The target is a Secretin/TonB short N-terminal domain-containing protein from Roseivirga.

Target sequence: MFFTQEKTDYLSKEVTISFSDMPVKDALRKLEGELEGLVFVYSPSSFNSDRKINLSFKKVALREVLAEIFKSDDLIFQARRHKVILKPKNPDRF

Starting binder sequence: MRRLIRKLKRLRNRLKRLIKNNPFLLEYYERTGLYTLNEFVAEAEAAIAAGEAGGEEAEEELEDMIEILEFVIKAAEALIKKQ

Computed backbone of the complex, before any changes:
């Protein structure tokens, strides 16, 4: 019997989701609810998590969803098992 | 494998000290609503235990957890500096 731990690339998973006048922190929480097991890791100082967004996606990979949400925040996204890390491209930006 | 375990233990201890010496971190991270720093301590302890038991893919789990803790610690240290 062969058992492998599931290596899940959450950034490639597709979502259908919308955000209406929603703070970014709540949008991230909504994404965590849509993709079972997903946990975002970020520093509260990397972006304004209280800013509100109005976006809609249909069958869009999580990476592209995050790229649109954070298009002005100069972040990179790294998947590590069930965690997706939202990192500043410039580490001095903490 | 033993080297990764030692490194993760050092990072776990450093995070524990940051939390102990800077209690505001717990409240600040809880207000964001996404995670608590104590969850990362617990996950690091689980990865250490798995590595000591020698389970399959323990090395990859240790490497992943090391990277996560290095990020979390660096972010927490930056936040302390701004206080």

All structures and binding changes described here are computational predictions, and none was measured experimentally.

Val72Tyr is predicted to weaken binding. Val72, on the binder's fourth helix, only grazes target Val41, and with tyrosine the complex can no longer be modelled reliably. The large ring may lack room beside this target strand. The starting design remains the incumbent.

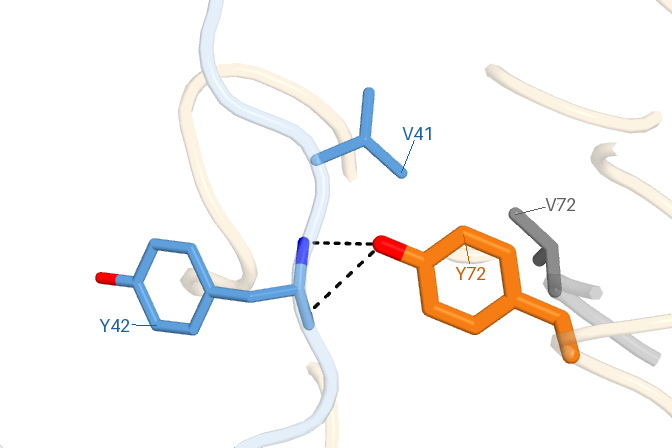
Val72Tyr near target Val41 and Tyr42, with the old side chain in gray, the new one in orange and target residues in blue. The close-ups each come from a single predicted structure, whose polar contacts are dashed; some don't hold up in repeat predictions, and the text doesn't count them.

Lys82Gln leaves predicted affinity about the same and is not kept. Near the binder's C-terminus, lysine donates a hydrogen bond to the backbone of target Phe94, whereas glutamine just brushes target Ser45. That bond seems to contribute little.

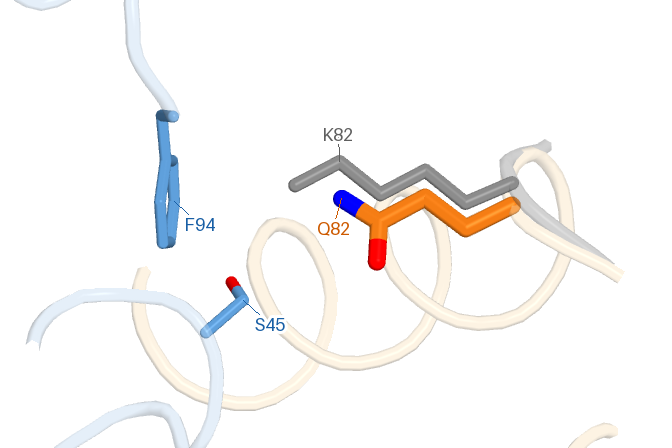
Lys82Gln with target Ser45 and Phe94.

Gly33Asp/Lys82Arg scores level with the incumbent, which stays. In the loop after the binder's second helix, Gly33 forms a backbone hydrogen bond to target Arg29. Aspartate could in principle pair with that arginine but makes only glancing contact. Arg82 trades the hydrogen bond to target Phe94 for light contact with Ser45 and Phe94.

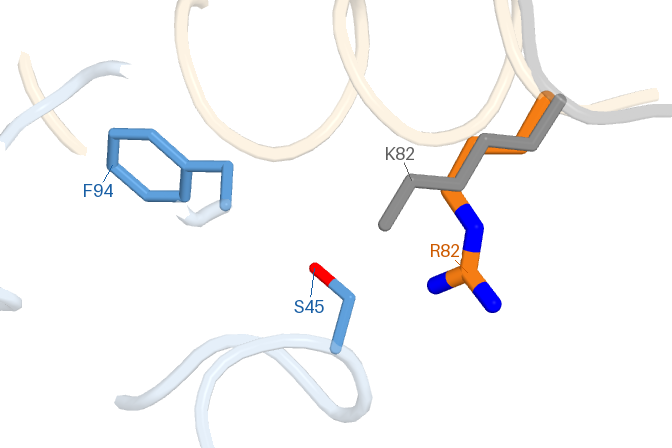
Lys82Arg, from the double mutant, with target Ser45 and Phe94.

Glu60Asp has no appreciable effect on predicted binding and is set aside. Glu60, early in the binder's fourth helix, forms a salt bridge with target Lys7. The shorter aspartate keeps the charge but has no stable partner on the target, so this bridge appears dispensable.

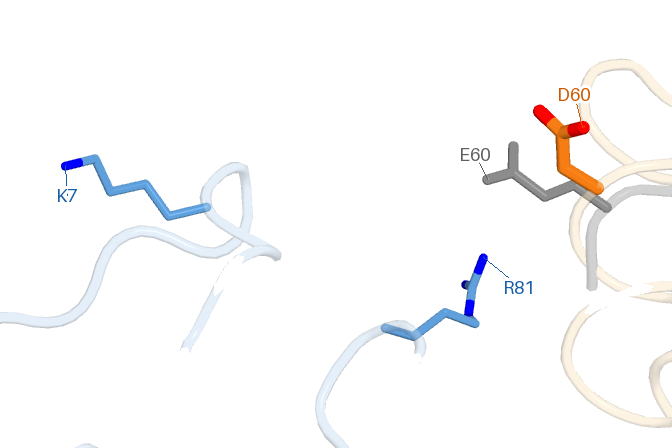
Glu60Asp with target Lys7 and Arg81.

Predicted affinity decreases sharply with Tyr35His/Ala75Leu, which is rejected. In the incumbent, loop residue Tyr35 lies against target Tyr42 and hydrogen-bonds to its backbone, while Ala75, on the fourth helix, meets target Ser43 and Phe94. The variant yields no dependable model of the complex. Histidine may be too short to replace tyrosine, or leucine too bulky to replace alanine, but the two effects cannot be separated.

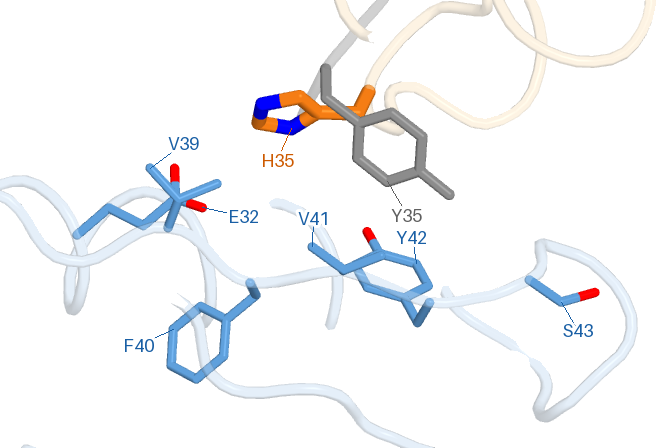
Tyr35His with target Glu32 and the stretch from Val39 to Ser43.

With Leu34Arg, predicted binding is essentially unchanged, and the incumbent stands. Leucine in this binder loop rests against target Tyr42, while arginine only skims target Arg29, Glu32 and Val39. Binder Thr32 picks up packing with Tyr42, perhaps compensating, and binder Phe40 loses contact with target Lys83.

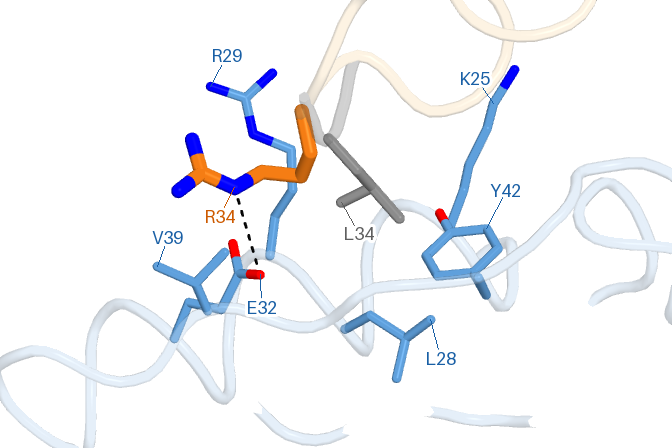
Leu34Arg with target Lys25, Leu28, Arg29, Glu32, Val39 and Tyr42.

Ala75Gln scores far below the incumbent and is discarded. Alanine's methyl group fits against target Ser43 and Phe94, and with glutamine the binder's placement becomes uncertain. This mutation acts alone and, like the earlier leucine, enlarges the side chain, suggesting that the helix approaches the target too closely here to accept more bulk.

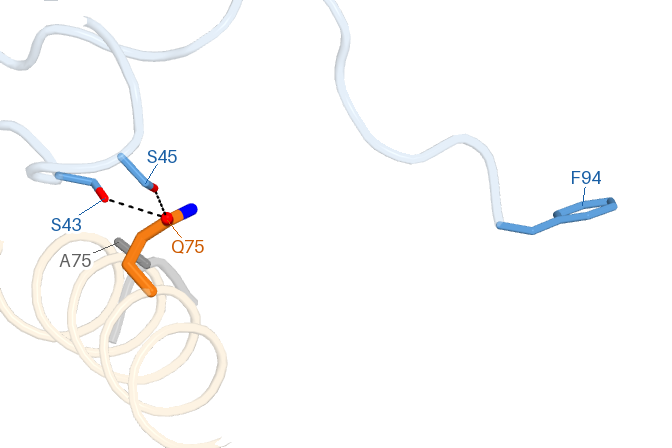
Ala75Gln with target Ser43, Ser45 and Phe94.

Gly33Thr is predicted to strengthen binding and becomes the incumbent. The backbone hydrogen bond from glycine to target Arg29 gives way to threonine packing against target Tyr42 and Pro44. Nearby, binder Arg31 gains a backbone hydrogen bond to target Lys25, and binder Leu34 settles against Lys25 and Arg29. Threonine's branched, partly nonpolar side chain plausibly suits the tyrosine and proline rings better than charged aspartate, and may help reseat the loop.

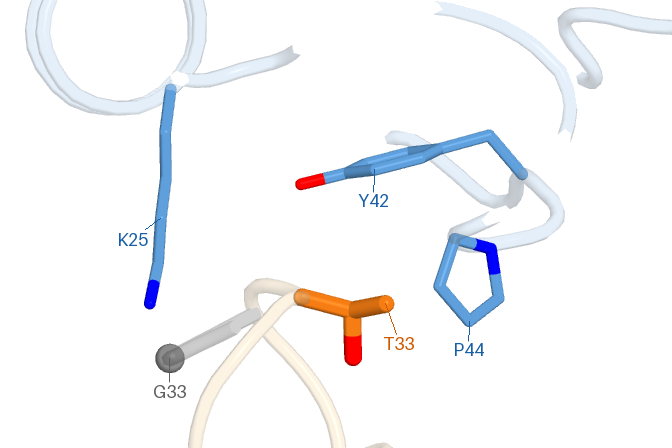
Gly33Thr with target Lys25, Tyr42 and Pro44, the old binder laid onto the new pose.

Lys82Arg, now on its own, scores on a par with the incumbent and is not retained. Arginine again replaces the hydrogen bond to the target Phe94 backbone with slight contact at Ser45 and Phe94. This end of the helix seems indifferent among the long polar side chains tried.

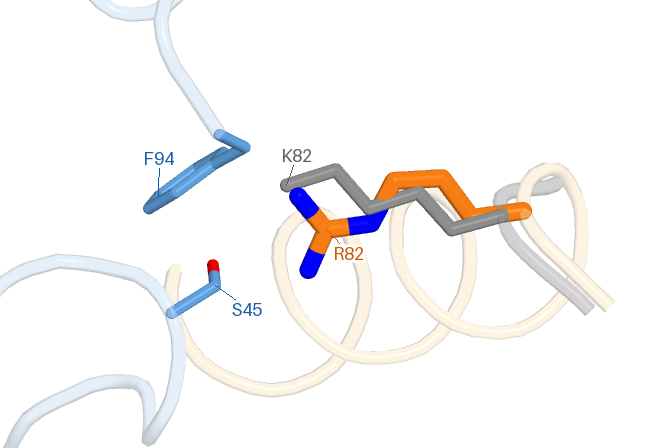
Lys82Arg with target Ser45 and Phe94.

Predicted affinity decreases with Ile68Met, so isoleucine stays. From the binder's fourth helix, Ile68 lies against target Lys83, and methionine reaches Val41 and Ile85 as well. The wider contact does not explain the loss, though immobilizing a flexible methionine may cost more than it returns.

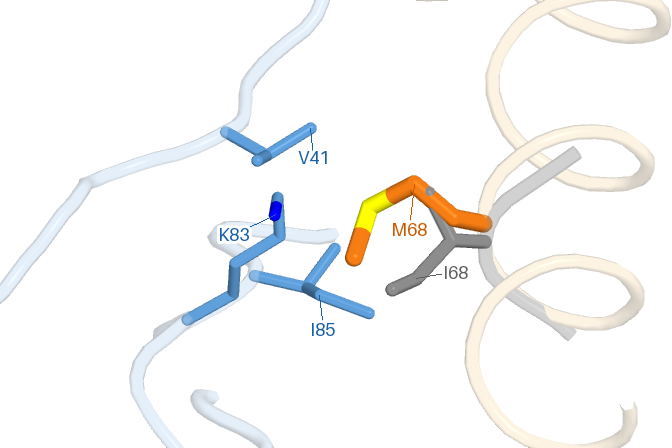
Ile68Met with target Val41, Lys83 and Ile85.

Leu79Asn scores above the incumbent and replaces it. Leucine, late in the binder's fourth helix, leans on target Pro44, whereas asparagine hydrogen-bonds to the flanking Ser43 and Ser45. Binder Lys82 also gains a hydrogen bond to Ser45, and binder Thr32 now contacts Pro44. An amide can both donate and accept hydrogen bonds, which probably suits this serine-rich loop better than a hydrocarbon side chain.

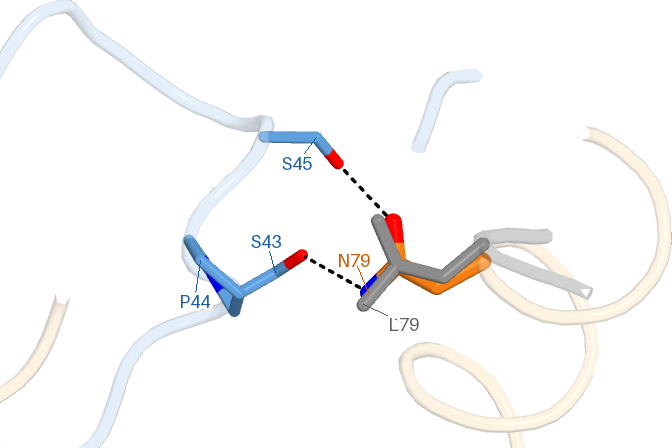
Leu79Asn with target Ser43, Pro44 and Ser45.

Predicted affinity increases with Phe40Trp/Glu67Val, and both mutations are carried forward. On the binder's third helix, tryptophan keeps phenylalanine's contacts with target Val41 and Lys83 and extends to Val39. On the fourth, valine still lies against target Arg80 but gives up glutamate's salt bridge, and binder Asp64 forms one with Arg80 instead. Binder Glu60 gains packing with target Arg81, and binder Ile68 with Val41, while binder Thr32 and Tyr35 lose their contacts with Pro44 and Val41, respectively. Broader aromatic coverage or the rearrangement around the arginines could be responsible, so neither mutation can be credited alone.

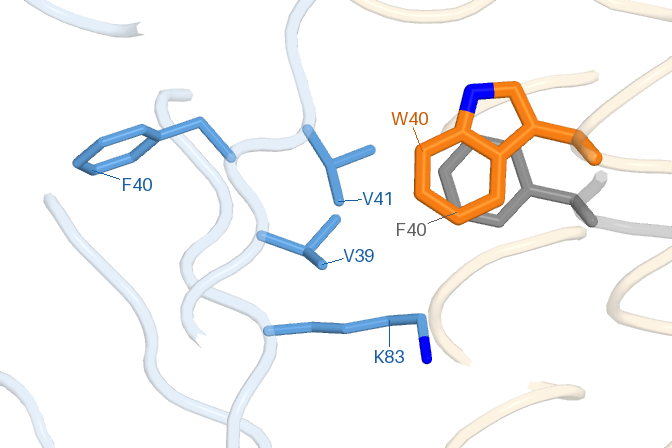
Phe40Trp with target Val39, Phe40, Val41 and Lys83.

Tyr29Trp/Trp40Ala is predicted to strengthen binding further and gives a new incumbent. On the binder's second helix, Tyr29 contacts only target Pro44, while the larger tryptophan spans Tyr42, Ser43 and Pro44. Ala40 makes no lasting target contact, but binder Tyr35 now lies against Val41 and Lys83, apparently taking over surface vacated by Trp40. Binder Thr32 regains Pro44, whereas binder Ile68 loses Val41, Ala75 loses Phe94, and Lys82 loses its bond to Ser45. The gain cannot be divided between the mutations, but position 40 evidently needs no aromatic ring in this setting.

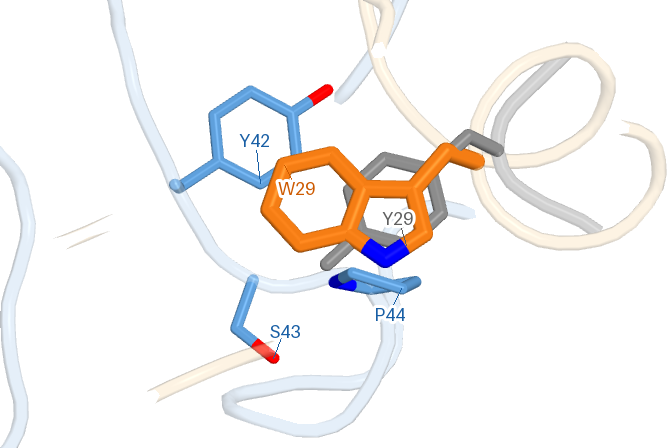
Tyr29Trp with target Tyr42, Ser43 and Pro44.

Glu61Gln/Ala75Leu scores well below the incumbent, a large drop, and neither mutation is kept. Binder position 61 only grazes target Arg81 with either side chain. Leu75 adds target Phe94 to alanine's contact with Ser43, yet binder Phe71 loses Tyr42 and binder Glu60 loses Arg81. Leucine may wedge the fourth helix away, consistent with the other enlargements at position 75, although removing a negative charge near Arg81 could also contribute.

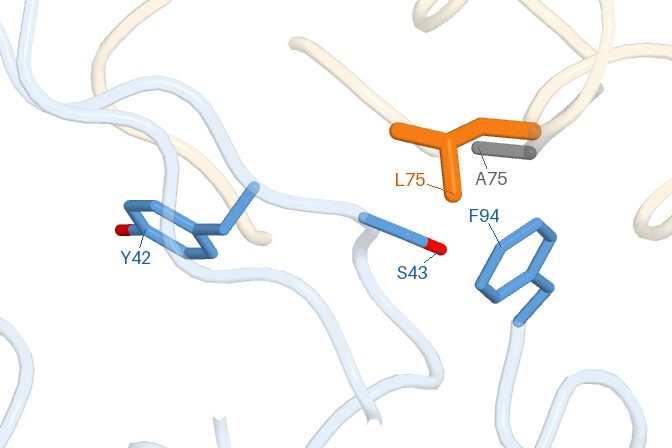
Ala75Leu with target Tyr42, Ser43 and Phe94.

Thr32His/Glu60Arg is predicted to weaken binding greatly, leaving the incumbent in place. Binder Thr32 makes a backbone hydrogen bond to target Tyr42 and rests on Pro44, and binder Glu60 lies along target Arg81. No trustworthy arrangement emerges for the variant. Histidine might crowd the proline, and arginine would bring like charges together, so either could account for the drop.

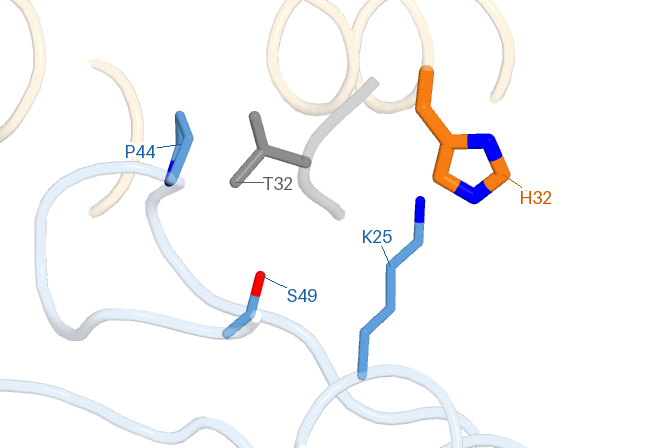
Thr32His with target Lys25, Pro44 and Ser49, the variant laid onto the earlier design's pose.

Predicted affinity decreases steeply with Glu60Gln, and glutamate is retained. Glutamine is nearly the same size, yet the complex, including the contact with target Arg81, is no longer modelled with confidence. The negative charge probably matters beside target Arg80 and Arg81. This fits both the loss in the Arg60 variant and the tolerance of Asp60, although aspartate was tried in an earlier background.

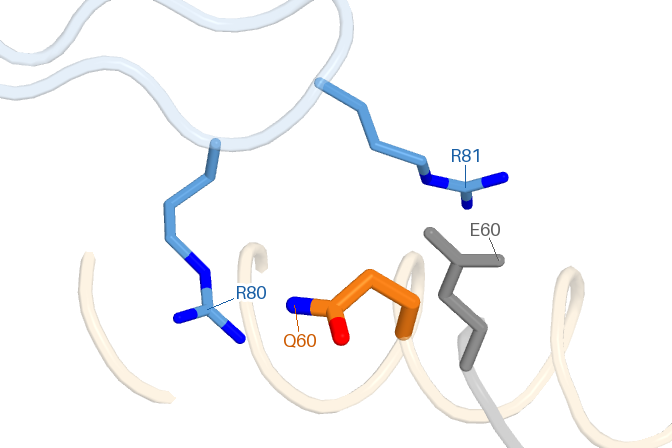
Glu60Gln with target Arg80 and Arg81, the variant laid onto the earlier design's pose.

The best design overall is the incumbent established by Tyr29Trp/Trp40Ala. Relative to the start it carries Tyr29Trp/Gly33Thr/Phe40Ala/Glu67Val/Leu79Asn, and it scores far above that design, with a confidently predicted interface.

Final binder sequence: MRRLIRKLKRLRNRLKRLIKNNPFLLEYWERTTLYTLNEAVAEAEAAIAAGEAGGEEAEEELEDMIVILEFVIKAAEANIKKQ

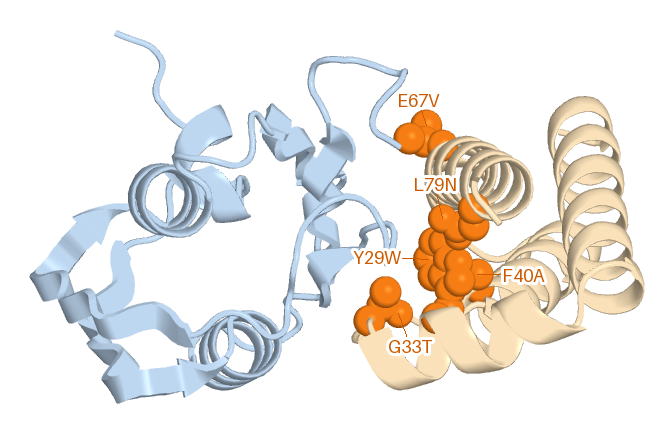
The final complex, with the target in pale blue, the binder in pale orange and side chains that differ from the start as orange spheres.

The predictions favor a binder that encloses the target segment from Val41 to Ser45. Binder Tyr28, Trp29, Thr32 and Thr33 cover target Pro44 with aromatic rings and compact branched side chains, while the backbone at binder positions 32 and 34 hydrogen-bonds to target Tyr42. Target Ser43 and Ser45 favor a polar partner, supplied by binder Asn79. The neighboring strands are met by nonpolar and aromatic surface: binder Tyr35 lies over target Val39, Val41 and Lys83, Ile68 over Lys83 and Ile85, and Phe71, which was never varied, over Val41, Tyr42, Ile85, Lys87 and Phe94. The target's basic residues are matched by acids, with binder Glu60 and Asp64 at Arg80 and Arg81, and binder Glu43 at Lys83.

The predictions disfavor enlarging binder Ala75, placing tyrosine at position 72 or methionine at 68, and removing the negative charge at 60. Histidine at 32 or 35 is suspect, though each was tried only alongside another mutation. Position 82 tolerates the polar substitutions tried, and position 40 can be small when Trp29 is present and Tyr35 covers the adjacent target strands.